# Fitting a minibinder to the cellobiose-specific EIIA component

A phenylalanine sits midway along a helical stretch of the PTS system cellobiose-specific EIIA component, offering an aromatic ring among leucines, histidines and acidic side chains. This surface was the target for a 70-residue minibinder. All structures and binding effects described here were computed, and however reasonable they look, none was measured.

Target sequence: MTDKYENPTSDDYMGVVMGIIMSGGNAKGLAFQAIQQAKAGEFAEAESSLNEASEQLREAHDVQTDLLTRLAQGEKIGWNLYMVHAQDHLMNAITFKDLAVEVVGQEQRLQALENK

Starting binder: SPALEAMLAWMRQAQEDLEAAERIIESGELPLSEEDRALALMFVRDWKRDNRQNIRVAEQAIERVRAALQ

Predicted starting complex, target first:
Amino acid sequence: MTDKYENPTSDDYMGVVMGIIMSGGNAKGLAFQAIQQAKAGEFAEAESSLNEASEQLREAHDVQTDLLTRLAQGEKIGWNLYMVHAQDHLMNAITFKDLAVEVVGQEQRLQALENK
Amino acid sequence: SPALEAMLAWMRQAQEDLEAAERIIESGELPLSEEDRALALMFVRDWKRDNRQNIRVAEQAIERVRAALQ
């Protein structure tokens, strides 16, 4: 009997991979939407979009935490290039969301000054 | 913003690292199957493209401030 995530070709393992990729992609799309909303002066909407992006990233982070916990408990966890790509994708999405937070805040301040 | 400048610097360094990784994978020196090498190149190139887009967003945001202060 193999551990749940030992075989990286299993449906359980590839489900984790696809879930991380999807959460990261959703977060990045929401963060980009927040930037566009800020440019349009829609700052309440931008904040809501950034909050949704953060929630998507939290979901992916919870998956990573579960894998780390299982590894610490002695379970075997497999690896393949799709999992590596999923991690890279997630890190890029986290970075982009943090960038979007800065851009939205900057745009809000600049529009307030320009509106005077 | 110091935060935007710090993020831009990190992303530029990451771009250089990804370009180096791409060259290493392309060289054929790594003990990878032909299929795995093709996948690794595809993923590195995706990462390079995404990172370059992030760099452009940061650069535009920095320019937005500069233009507003002129």

In the starting model, the binder's second helix ran from the target's L81, past that phenylalanine, F96, to E114. Its first helix met the target's D98, L99 and E102. Each variant was built on and compared with the working design, the best one up to that point.

## 1. A61L and V65L

With A61L and V65L, the variant came out far behind the starting design in the prediction. Binder A61 had rested against target V103, and binder V65 against target Q106. The new sequence could not be placed reliably. Leucine may have been too bulky at 61, but neither substitution was tested alone.

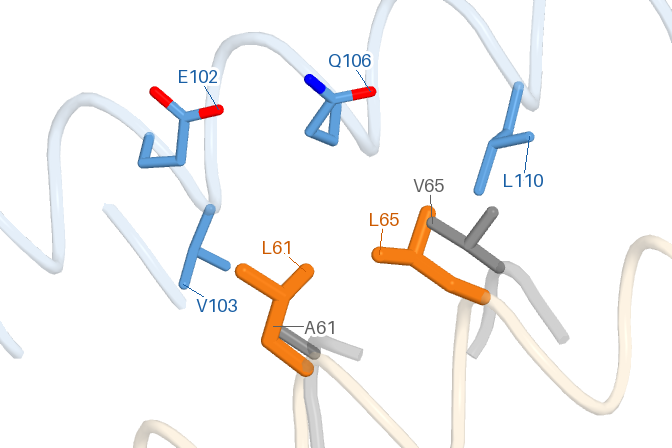
A61L and V65L near target E102, V103, Q106 and L110, with old side chains gray, new ones orange and target residues blue. These views use one predicted model apiece and draw its polar contacts as dashes; the discussion ignores those that don't recur across predictions.

## 2. Q60E

Q60E scored about level with the starting design and was not kept. The glutamine had no lasting partner, whereas glutamate formed a salt bridge with target K39. Pairing charges means giving up some of their surrounding water, which may have cancelled the gain.

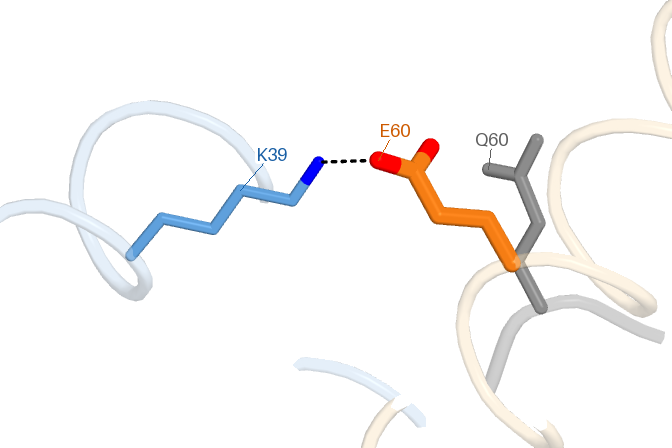
Q60E beside target K39.

## 3. E35D and V65Y

The calculation favored E35D with V65Y, and this became the working design. Binder position 35 made no consistent contact either way. Tyrosine at 65 kept valine's contact with target Q106 and also reached target L110, which binder A68 now touched too. Covering that leucine is the likelier source of the gain.

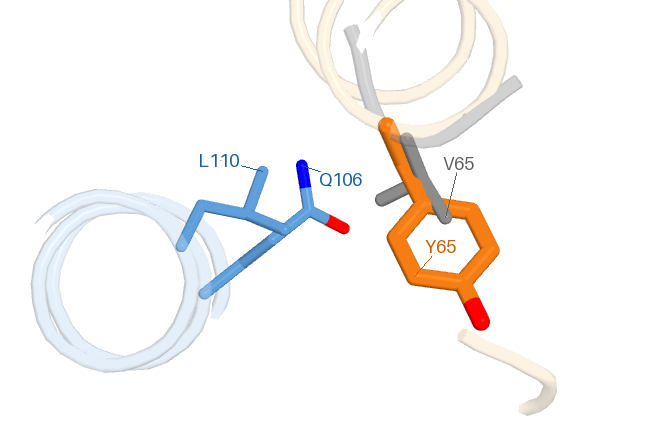
V65Y with target Q106 and L110.

## 4. W47N, N54D and R64K

W47N, N54D and R64K together made a poorer predicted binder. Asparagine at 47 only grazed target D88, where tryptophan had packed. Lysine at 64 kept the salt bridge to target E107 but lost arginine's contacts with E114 and L110. These losses apparently outweighed binder D54's new salt bridge to target K28 and hydrogen bond to target N92.

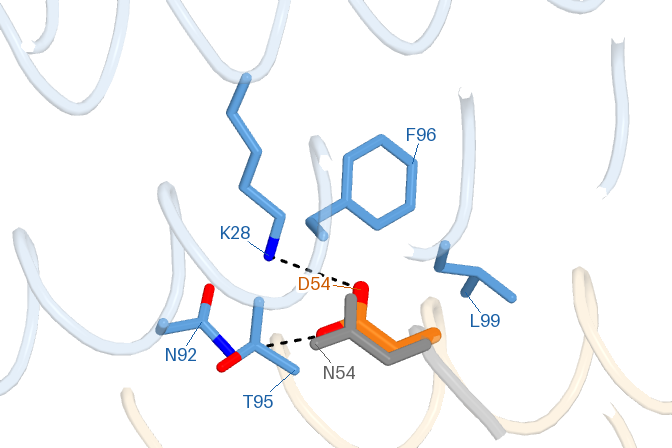
N54D among target K28, N92, T95, F96 and L99.

## 5. M7W and A58F

The pair M7W and A58F scored far below the working design. Both original residues had lain against target L99, and the variant yielded no trustworthy arrangement of the complex. Two large rings may have overcrowded the same spot.

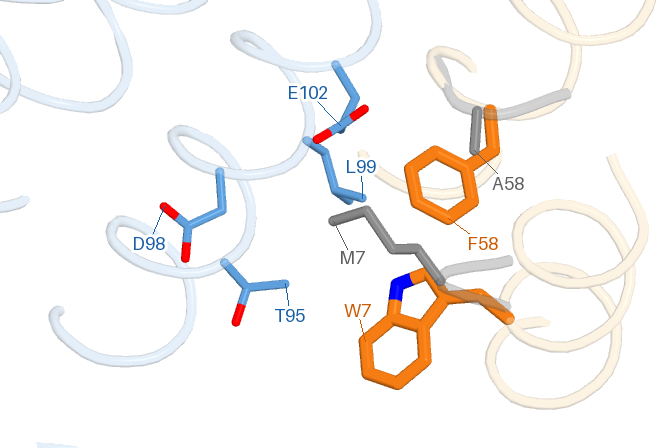
M7W and A58F near target T95, D98, L99 and E102.

## 6. D36S and Q60F

D36S with Q60F was strongly disfavored by the calculation. Serine gave up aspartate's contact with target L81, while phenylalanine leaned on target K39, which glutamine had only brushed. The lost packing could be responsible, as could a hydrophobic ring beside a charged residue.

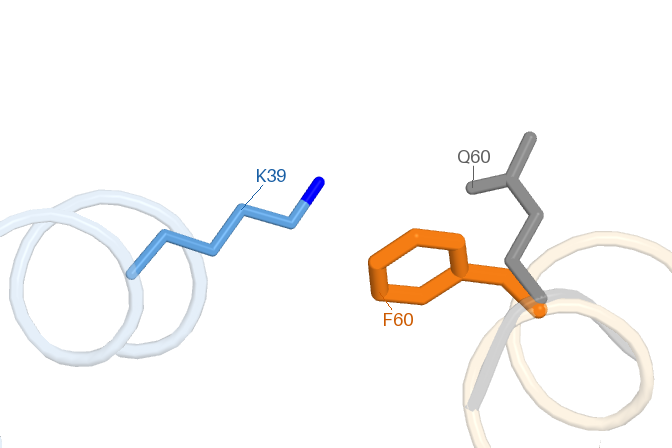
Q60F beside target K39.

## 7. M11F, Q60E and Y65R

M11F, Q60E and Y65R came out ahead in the prediction, and all were carried forward. Phenylalanine at 11 settled against target T95 and L99, which methionine had hardly reached. Arginine at 65 preserved the contacts with target Q106 and L110, and glutamate at 60 this time only skimmed target K39.

Elsewhere, binder D50 gained a salt bridge to target K28 and binder Q53 met target F96, while binder N54 and A58 lost packing. The new ring is a plausible contributor, though its effect was not isolated.

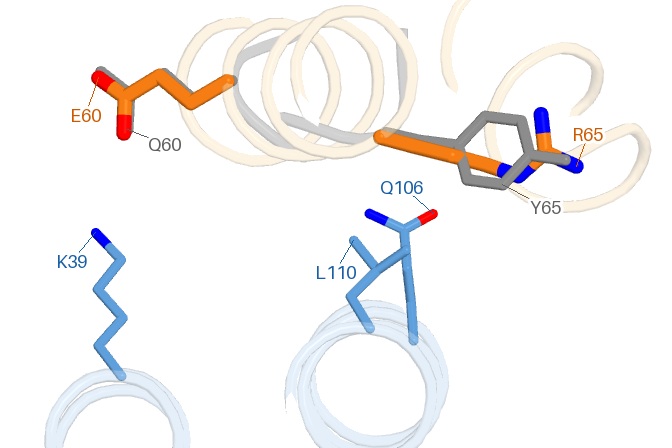
Y65R and Q60E with target K39, Q106 and L110.

## 8. R64H

On its own, R64H scored below the working design. Arginine had bridged target E107 and E114 while lying against L110, and histidine managed only a hydrogen bond to E107. Shorter and mostly uncharged, it probably could not serve both glutamates.

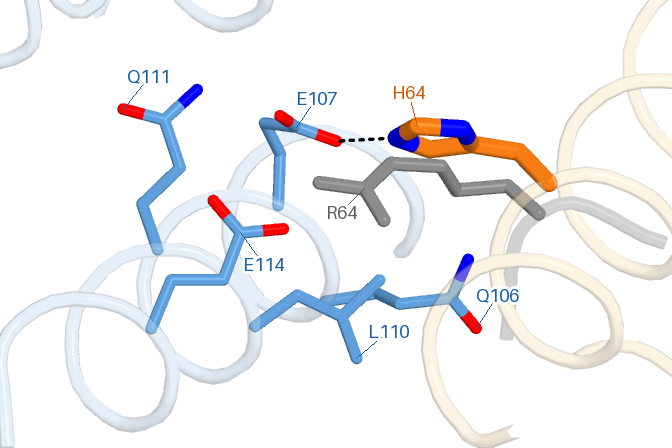
R64H among target Q106, E107, L110, Q111 and E114.

## 9. N54E and R65K

The calculation disfavored N54E with R65K. Glutamate retained the hydrogen bond to target N92 and added packing against F96 and L99, while lysine touched the same target residues as arginine. The contacts do not explain the decline, although a charge beside hydrophobic residues may be costly.

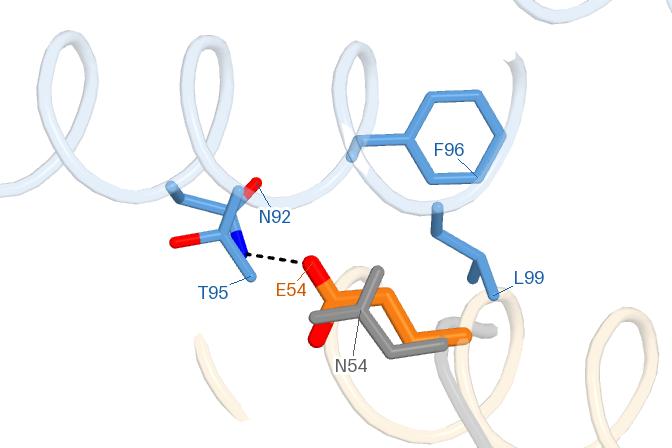
N54E near target N92, T95, F96 and L99.

## 10. W47H, V57F and A58G

Combining W47H, V57F and A58G gave a poorer predicted binder. Histidine added a hydrogen bond to target D88. Phenylalanine at 57 stayed on target F96 but traded L99 for F32 and I35, and binder A61 lost its contact with target V103. The larger ring may have shifted the helix, or glycine may have destabilized it.

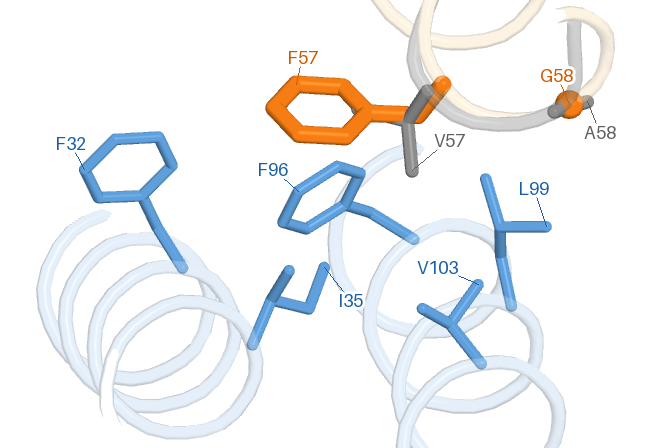
V57F and A58G with target F32, I35, F96, L99 and V103.

## 11. L4Y, N54H and A68Q

L4Y, N54H and A68Q fell far behind in the prediction. Tyrosine extended beyond target E102 to L99 and Q106, histidine reached target K28 and F96, and glutamine stayed on target L110. However, binder M7, F11 and A61 lost their packing against target D98, L99 and V103, respectively. The larger side chains seem to have gained contacts at the expense of the existing fit.

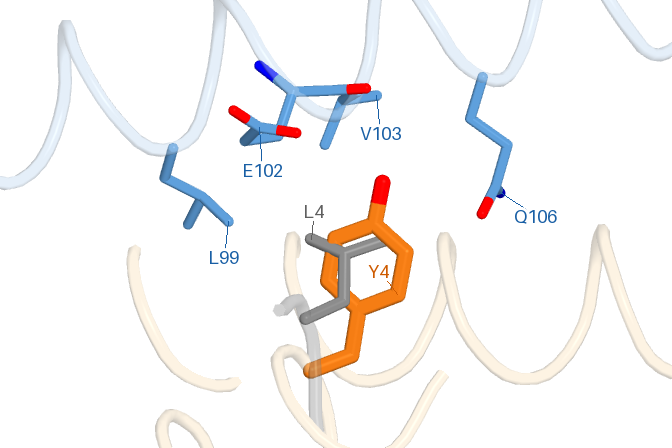
L4Y near target L99, E102, V103 and Q106.

## 12. F43I and R64K

F43I plus R64K produced a much poorer predicted binder. Phenylalanine had spanned target L81, Y82 and H85, whereas isoleucine reached only H85. Lysine again held target E107 without E114 or L110, suggesting that charge alone could not replace arginine's reach. Both ends of the interface thinned at once, so the blame cannot be divided.

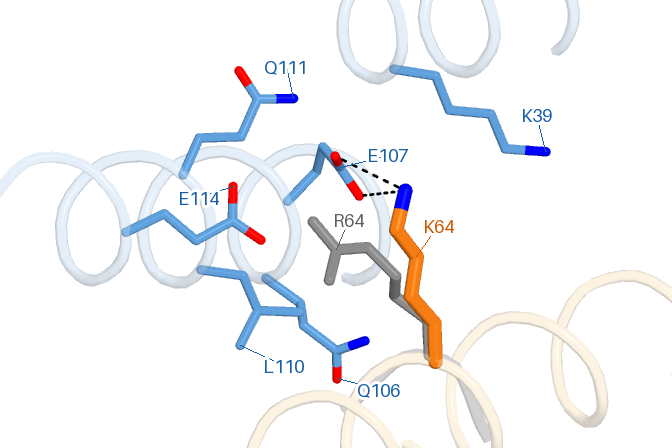
R64K among target K39, Q106, E107, L110, Q111 and E114.

## 13. L4R, F11W and Q53M

The variant carrying L4R, F11W and Q53M scored far below the working design. Arginine made a salt bridge with target E102, where leucine had packed. Tryptophan kept the contacts with target T95 and L99, and methionine added target K28 and F32. Yet binder M7 came away from target D98 and L99, perhaps displaced by its enlarged neighbors on the first helix.

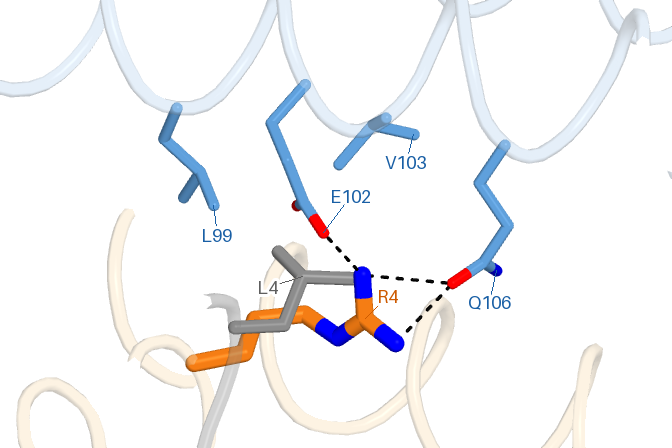
L4R with target L99, E102, V103 and Q106.

## 14. W47R

W47R alone made a better predicted binder and entered the working design. Tryptophan had simply rested against target D88. Arginine kept that contact, added a salt bridge to it and reached target N92. A long, positive side chain appears to suit this acidic spot better than a neutral ring.

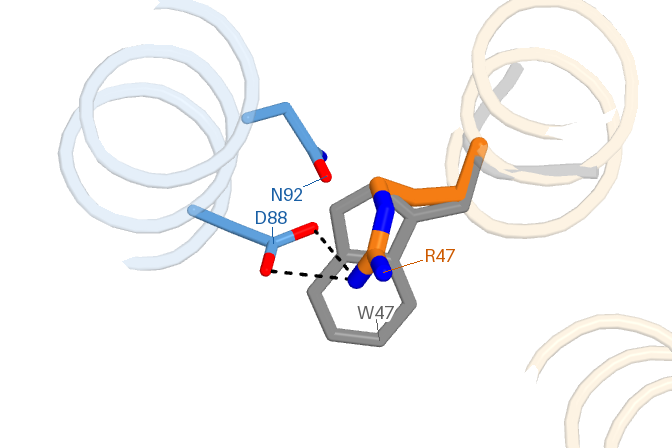
W47R beside target D88 and N92.

## 15. A3V and D46Q

A3V and D46Q scored above the working design, and both were kept. Valine packed against target E102, which alanine had scarcely touched. Glutamine gave up aspartate's hydrogen bond and most of its contact with target H85. Target N92 regained a hydrogen bond from binder N54 but lost its contact with binder R47. Valine's closer fit may have helped, but these mixed changes leave the cause open.

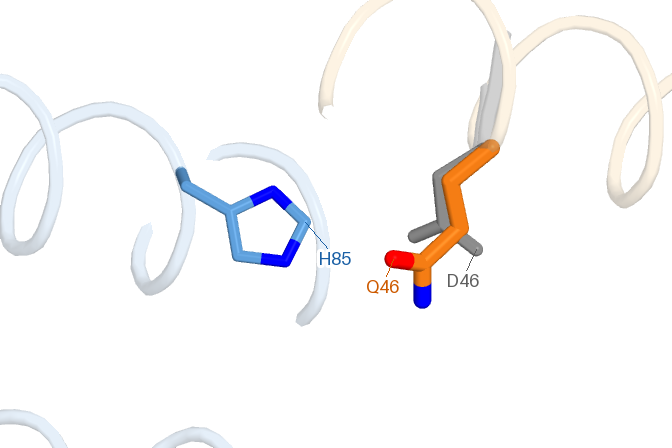
D46Q beside target H85.

## 16. F43M and R47M

F43M with R47M came out behind in the prediction. Methionine at 43 touched target V84 and H85 but left L81 and Y82. Methionine at 47 still lay against target D88 but could form no salt bridge. Either loss could account for the result.

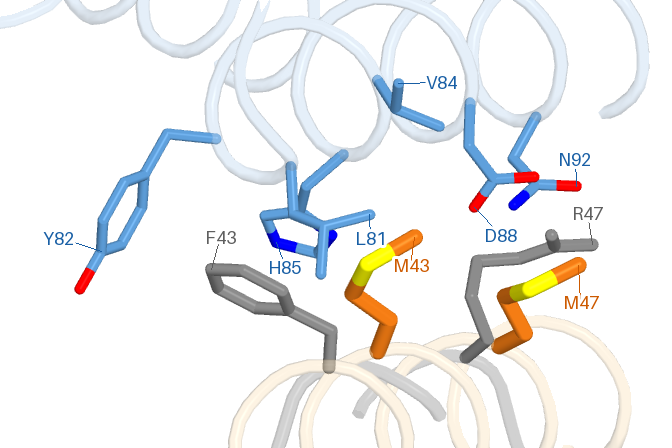
F43M and R47M near target L81, Y82, V84, H85, D88 and N92.

## What this target wants from a binder

The best design overall was variant 15: SPVLEAMLAWFRQAQEDLEAAERIIESGELPLSEDDRALALMFVRQRKRDNRQNIRVAEEAIERRRAALQ

It carried A3V, M11F, E35D, D46Q, W47R, Q60E and V65R relative to the start, and was a far better predicted binder, with a confidently modelled interface.

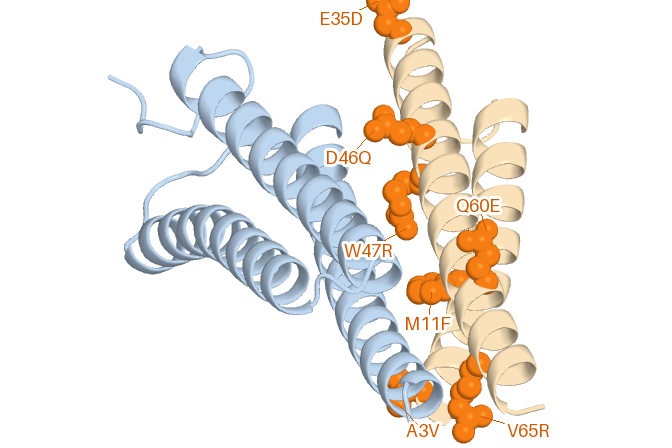
The final complex, with the target pale blue, the binder pale orange and side chains that differ from the start as orange spheres.

The predictions favored arginine at binder position 47, facing target D88, and at 64, spanning target E107 and E114. Single substitutions support both. From combined changes and the modelled contacts, they also appeared to favor phenylalanine at 43 against target L81, Y82 and H85, phenylalanine at 11 and methionine at 7 over target L99, and a long side chain at 65 reaching target L110. Binder D50 and N54 supplied polar links to target K28 and N92.

Near target F96, L99 and V103, the favored designs kept the binder's compact V57, A58 and A61. Variants that added bulk there or at binder position 4 were disfavored, as were those replacing binder N54, though always alongside other substitutions. The predictions argue against crowding this central patch, and against new contacts that cost the packing already in place.